# Mutational analysis of a minibinder against a Hoyosella XRE-family regulator

The target is a transcriptional regulator with an XRE-family HTH domain, from Hoyosella.

Target sequence: MGTDFADRLRYLIDNVHPPGRGPYSQAEIVRMVRAHGGTIGEANLSQLLSRKRQHPGFETVKHLCDVFEVPLDFFGPEEEFERIKTHLSRLAADEHSSAEDPINARTNDDTDEIAAAAKELSDEDRSIILDLVRRLRTRRRK

Starting binder sequence: SSELTKAQEKTFKLGLIIMASMMKKNGYSLEESKSTVSFVLAYFEVQFPGKEKGLKKTMREFLIENGMEELIIF

Co-folded model of the target and the binder:
Amino acid sequence: MGTDFADRLRYLIDNVHPPGRGPYSQAEIVRMVRAHGGTIGEANLSQLLSRKRQHPGFETVKHLCDVFEVPLDFFGPEEEFERIKTHLSRLAADEHSSAEDPINARTNDDTDEIAAAAKELSDEDRSIILDLVRRLRTRRRK
Amino acid sequence: SSELTKAQEKTFKLGLIIMASMMKKNGYSLEESKSTVSFVLAYFEVQFPGKEKGLKKTMREFLIENGMEELIIF
Repeated sequence: MGTDFADRLRYLIDNVHPPGRGPYSQAEIVRMVRAHGGTIGEANLSQLLSRKRQHPGFETVKHLCDVFEVPLDFFGPEEEFERIKTHLSRLAADEHSSAEDPINARTNDDTDEIAAAAKELSDEDRSIILDLVRRLRTRRRK
Repeated sequence: SSELTKAQEKTFKLGLIIMASMMKKNGYSLEESKSTVSFVLAYFEVQFPGKEKGLKKTMREFLIENGMEELIIF
């Protein structure tokens, strides 16, 4: 018996969010899905988490993967779930301990304005910006 | 909803500068730009809950200042 969809989704909610804030609420997840071009009702999301609905549609899985930035295989075979989960745990530890801010390197933007503004942010707000940059780059590649 | 704090405004404005830079550098179409503005606005509404009006006001001002009025879709 493997880890079911509800347990895997709970893991994402509990563990994948910018370090400076807590887990996304269900309402926030619905908004993020919509921002990625998808749709899910809050009731539908609640039913998936409570196991009242056991089989999400492919589009729901795809958009949740977009929100939490995990490959579709996170909801696939148990071996892939465990591998990706371990990777996410290591990424969270690295982000928490990092003193260096790679915002300038990631944007590849020469403006001193971005560098100066980034220096004035709290660690939490820099994490929000880093997360935004990552998401904007991913959206462009589609 | 309430106005952005000073710190929230700084962070959001940096996000907007980055968004505009990426759209210009990569030659986004009008539709790609509208989609991106909508995404960034929704993203920050999630990060700064209860600040929807302040976020929209700041985004509108930014778009006007940068000659992107056609992207005011909210």

All structures and effects described here are computed predictions, and none has been measured experimentally.

## Trial 1: S21Y and T58L

Binder Ser21 in helix 1 and Thr58 in helix 3 both lack a persistent target contact. With the two mutations, predicted binding is essentially unchanged, and the starting design remains the incumbent. Tyr21 reaches target Asp110, Thr111 and Ile114, while Leu58 stays off the interface, so the added packing brings no net gain.

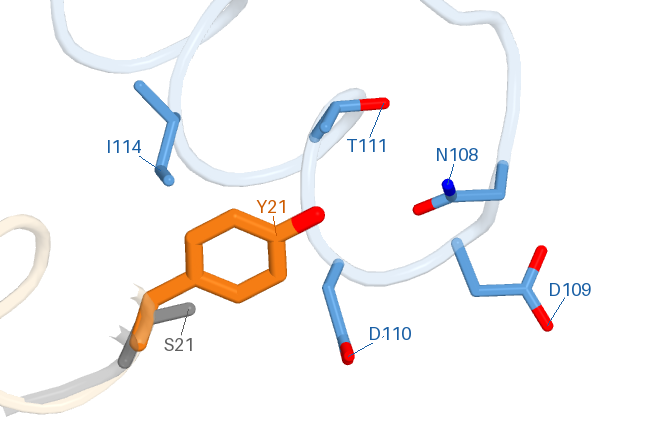
S21Y near target Asp110, Thr111 and Ile114, with the old side chain gray, the new one orange and target residues blue. Throughout, dashed lines are the polar contacts of just the one model drawn; the text goes by what most predictions agree on, which may be fewer bonds.

## Trial 2: L14M and S21G

In helix 1, Leu14 rests on target Ile114, Ala117, Ala118 and Ile129, while binder Ser21 has no regular partner. The pair is predicted to be neutral and is set aside. Met14 keeps all but the Ile114 contact and Gly21 adds none, suggesting that this patch accepts another hydrophobic side chain.

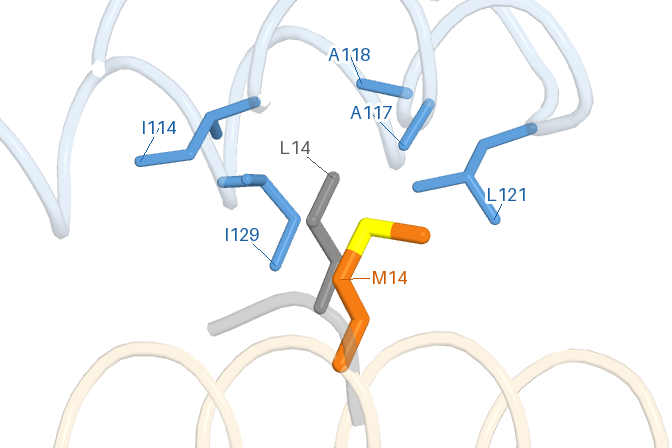
L14M beside target Ile114, Ala117, Ala118 and Ile129.

## Trial 3: G15M

Gly15 in helix 1 only grazes target Ile129 and Leu132. Methionine leaves predicted binding about the same, and the incumbent stands. Met15 packs against both residues and target Val133, but binder Leu14, Ile18 and Met22 lose contacts, which may offset the gain.

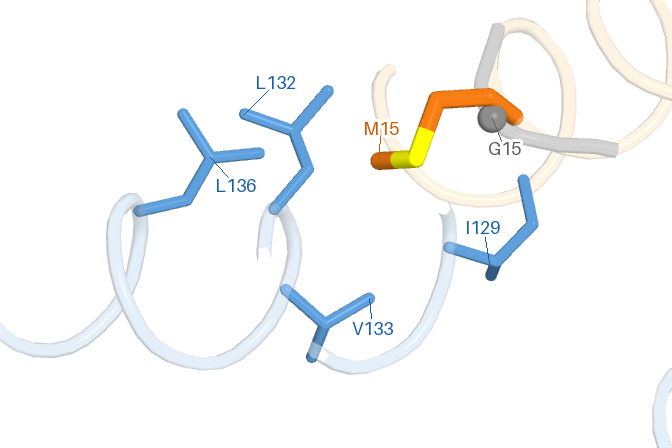
G15M facing target Ile129, Leu132 and Val133.

## Trial 4: N26D and Q47M

Asn26 in helix 1 lies against target Arg140; Gln47 in helix 2 hydrogen-bonds to target Tyr24 and touches Ile128. Together the mutations are predicted to stabilize the complex, and both enter the incumbent. Asp26 forms a backbone hydrogen bond with Arg140. Met47 keeps Ile128 and trades the Tyr24 bond for packing on target Pro18 and Pro19, whose nonpolar rings plausibly suit it. This trial cannot apportion the credit.

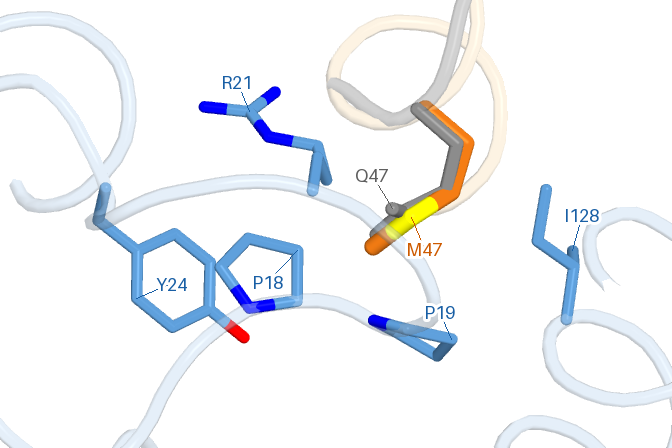
Q47M among target Pro18, Pro19, Tyr24 and Ile128.

## Trial 5: Y43D

Tyr43 in helix 2 contacts target Ile128, Asp131, Leu132 and Arg135, hydrogen-bonding to Asp131 and the Ile128 backbone. Predicted binding is greatly reduced, and tyrosine stays. Asp43 forms a salt bridge with Arg135, but this probably cannot repay the lost aromatic packing and the repulsion from Asp131.

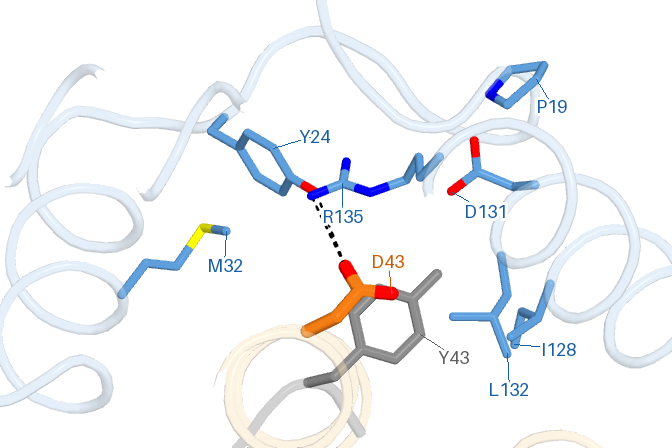
Y43D near target Ile128, Asp131, Leu132 and Arg135.

## Trial 6: G15M

Binder Gly15, still just brushing target Ile129 and Leu132, is now mutated in the presence of Asp26 and Met47. Predicted binding is improved, and Met15 is carried forward. It again covers target Ile129, Leu132 and Val133, likely burying hydrophobic surface that glycine leaves open. Its own contacts match those in trial 3, so they do not explain why the benefit appears only in this background.

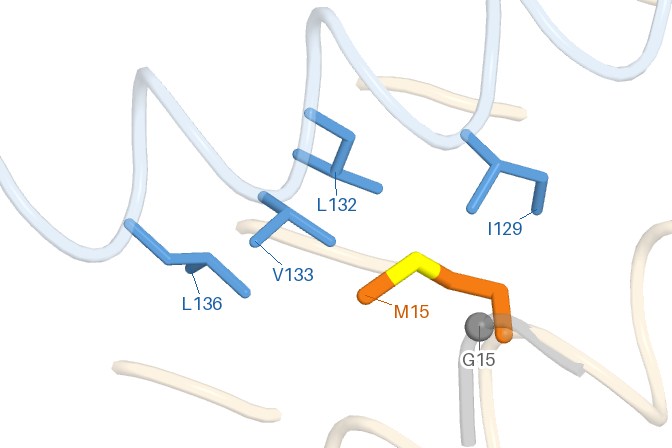
G15M beside target Ile129, Leu132, Val133 and Leu136.

## Trial 7: E45V

Glu45 in helix 2 packs against target Arg31 and forms a salt bridge with it. Valine is predicted to destabilize the complex severely and is rejected. Val45 has no lasting target contact, and binder Ala42 also loses Arg31, suggesting that the charge pair holds this part of the helix in place.

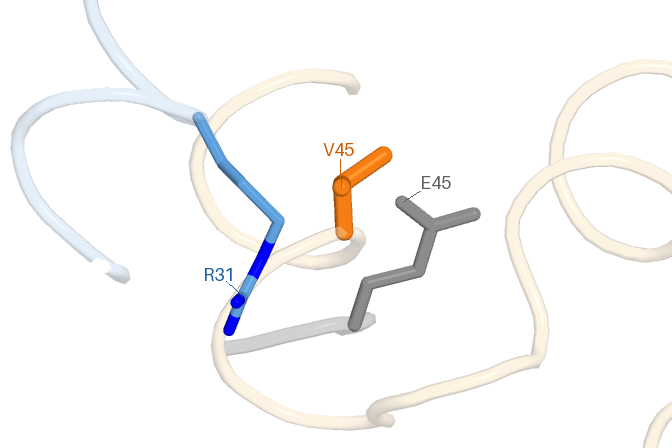
E45V next to target Arg31.

## Trial 8: L14V and S35Q

Leu14 in helix 1 now touches target Ala117, Ala118 and Leu121, and Ser35 in helix 2 hydrogen-bonds to target Arg139. Predicted binding hardly moves, so neither mutation is kept. The shorter Val14 loses Ala118, Gln35 only skims Arg139, and binder Lys10 gains packing on target Glu120. Neither leucine's full length nor the serine hydrogen bond appears essential.

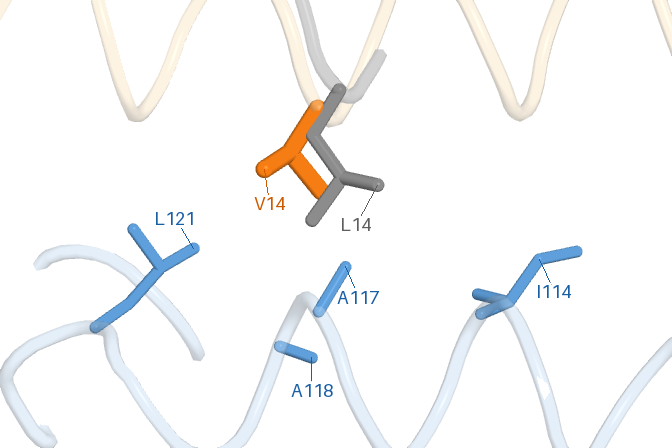
L14V near target Ala117, Ala118 and Leu121.

## Trial 9: E45K

This mutation reverses the charge of binder Glu45, the salt-bridge partner of target Arg31. Predicted binding is reduced, and glutamate remains. Lys45 finds no stable partner, again pointing to the lost salt bridge. The contacts do not explain why lysine costs less than valine.

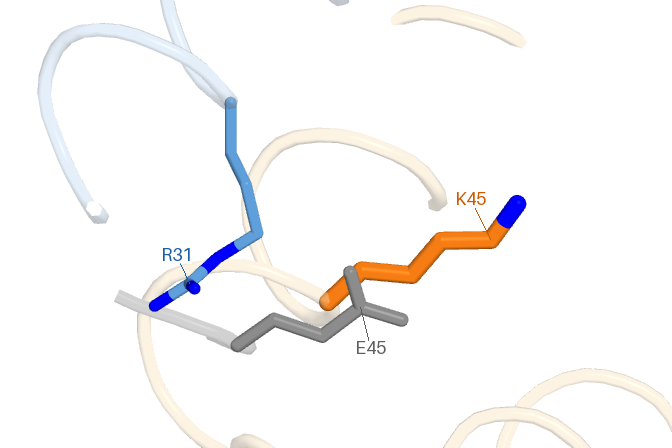
E45K next to target Arg31.

## Trial 10: S35D

Binder Ser35, hydrogen-bonded to target Arg139, becomes aspartate. The mutation is predicted to destabilize the complex strongly and is discarded. Although Asp35 forms a salt bridge with Arg139, binder Phe39 loses target Met32, and binder Ala42 and Glu45 lose packing on target Arg31. Since glutamine is tolerated in trial 8, the cost may come from the new charge pair disturbing how helix 2 sits.

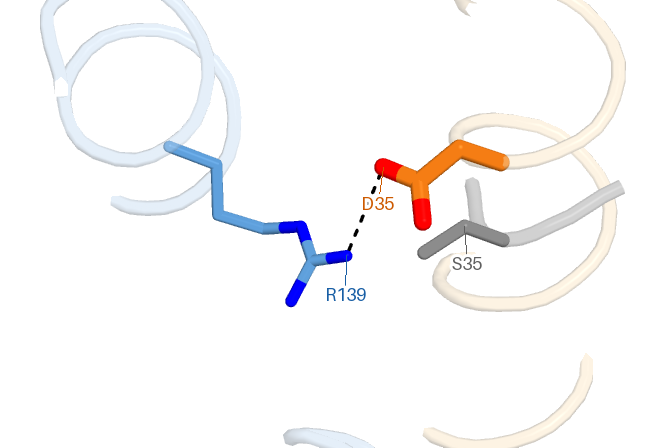
S35D next to target Arg139.

## Trial 11: F39I

Phe39 in helix 2 spans target Met32, Ala35, His36, Leu132, Arg135, Leu136 and Arg139. Isoleucine is predicted to stabilize the complex and joins the incumbent. Ile39 retains only Ala35, His36 and Arg139, but binder Leu14, Thr36 and Ser38 gain packing on target Ile129, Leu136 and Ala35, respectively. The smaller side chain may let the surrounding surface fit more closely.

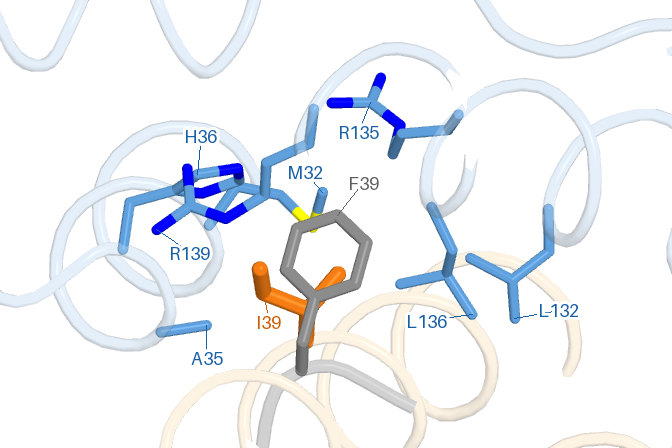
F39I among target Ala35, His36, Leu136 and Arg139.

## Trial 12: S38Y and A42R

In helix 2, Ser38 sits against target Ala35, and Ala42 against target Arg31. Predicted binding is sharply reduced, and the incumbent is retained. The binder shifts, neither new side chain holds a target contact, and Ile39 loses target Ala35 and His36. Excess bulk, or repulsion between Arg42 and target Arg31, could be responsible; the mutations are not tested separately.

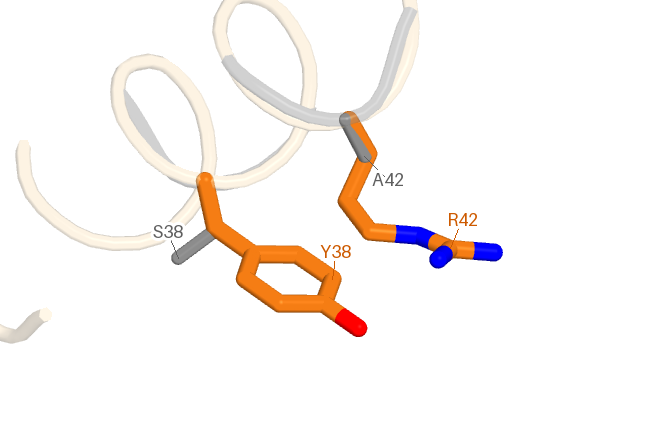
S38Y and A42R, with the old binder superimposed on the new pose and no target residue near enough to draw.

## Trial 13: T11A

Thr11 in helix 1 contacts target Leu121, Asp125 and Ile129, with a hydrogen bond to Asp125. Alanine has no appreciable effect on predicted binding and is not adopted. Ala11 still meets Leu121 and Asp125, so the hydroxyl and the Ile129 contact seem dispensable.

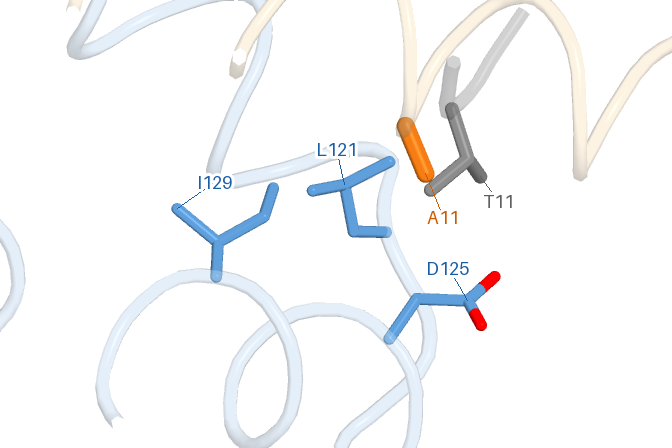
T11A near target Leu121, Asp125 and Ile129.

## Trial 14: K25Y

Lys25 in helix 1 forms a salt bridge with target Asp110. The complex is predicted to be about as stable with tyrosine, and lysine stays. Tyr25 makes only glancing contact with Asp110, which suggests that this salt bridge contributes little.

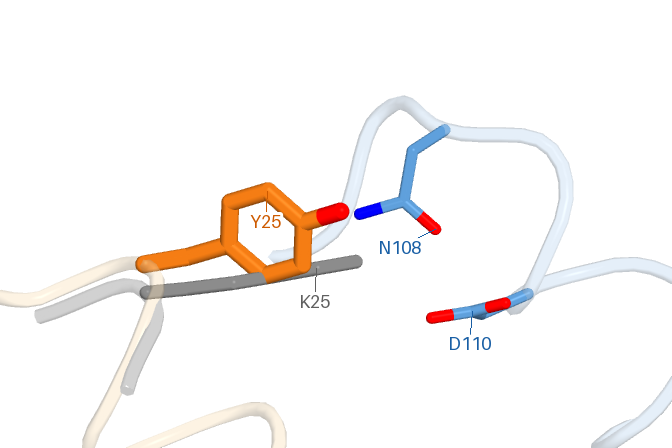
K25Y beside target Asn108 and Asp110.

## Trial 15: M47Q

Binder Met47, now against target Pro18, Arg21 and Ile128, reverts to glutamine. Predicted binding is greatly reduced, so methionine is kept. Gln47 holds only Ile128, and binder Ser38 and Ile39 also lose contacts. This single reversion supports a role for Met47 in the gain of trial 4, probably through nonpolar packing on the target loop.

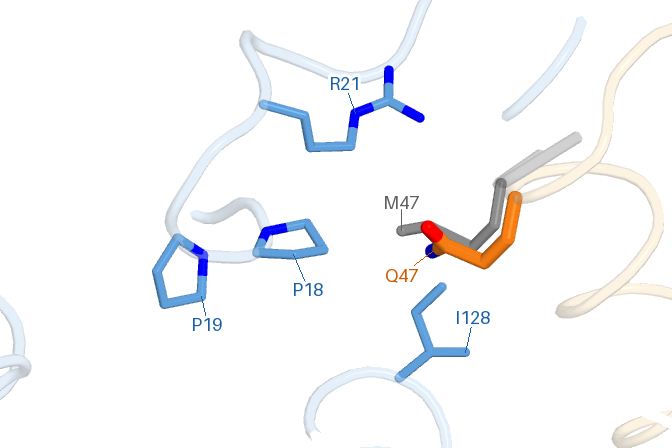
M47Q among target Pro18, Pro19, Arg21 and Ile128.

## Trial 16: Y43V

Binder Tyr43 now lies against target Pro18, Ile128, Asp131 and Leu132 and hydrogen-bonds to Asp131. Valine is predicted to destabilize the complex greatly and is rejected. The variant cannot be placed reliably on the target, so its contacts are unknown. Like aspartate, valine presumably lacks the reach to replace the ring and its hydroxyl.

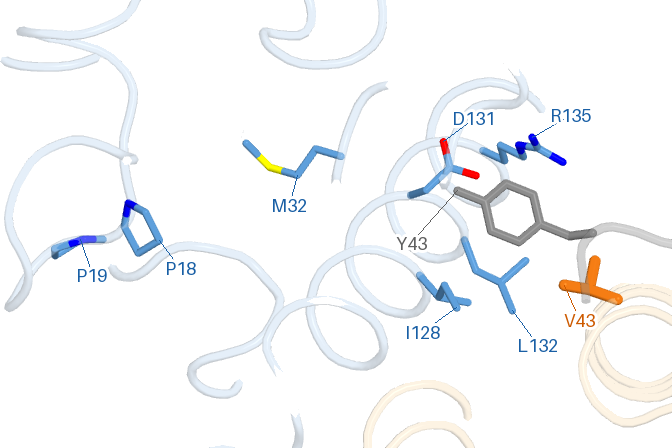
Y43V with target Pro18, Ile128, Asp131 and Leu132.

## Final design: G15M, N26D, F39I and Q47M

The best design is the incumbent from trial 11. Its predicted binding is greatly improved over the start, and its interface is modelled with confidence.

Final binder sequence: SSELTKAQEKTFKLMLIIMASMMKKDGYSLEESKSTVSIVLAYFEVMFPGKEKGLKKTMREFLIENGMEELIIF

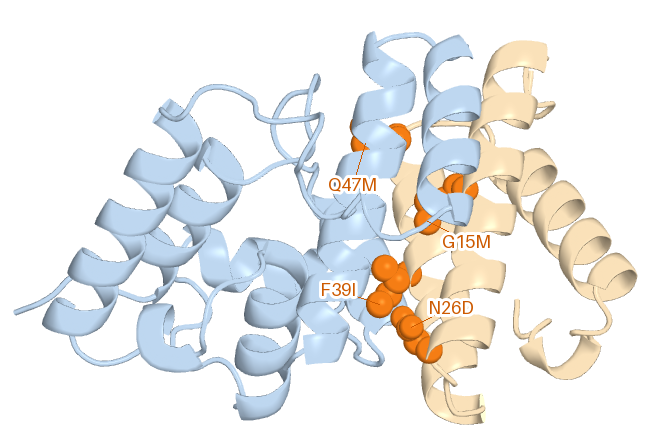
The final complex, with the target pale blue, the binder pale orange and side chains that differ from the start as orange spheres.

## What the predictions favor

The clearest preferences lie on binder helix 2. The predictions favor tyrosine at 43 against target Ile128, Asp131 and Leu132, glutamate at 45 opposite target Arg31, and methionine at 47 spanning target Pro18 and Ile128. Isoleucine is preferred to the bulkier phenylalanine at 39. On helix 1, methionine at 15 suits the hydrophobic patch of target Ile129, Leu132 and Val133, though its benefit emerges only alongside binder Asp26 and Met47. Binder positions 11, 14, 21 and 25 appear tolerant, and the contribution of Asp26 is unresolved.

The predictions disfavor short replacements for Tyr43, loss of the acid at 45, glutamine at 47, aspartate at 35, and the bulky pairing of Tyr38 with Arg42. A new salt bridge or a wider spread of contacts does not by itself improve predicted binding.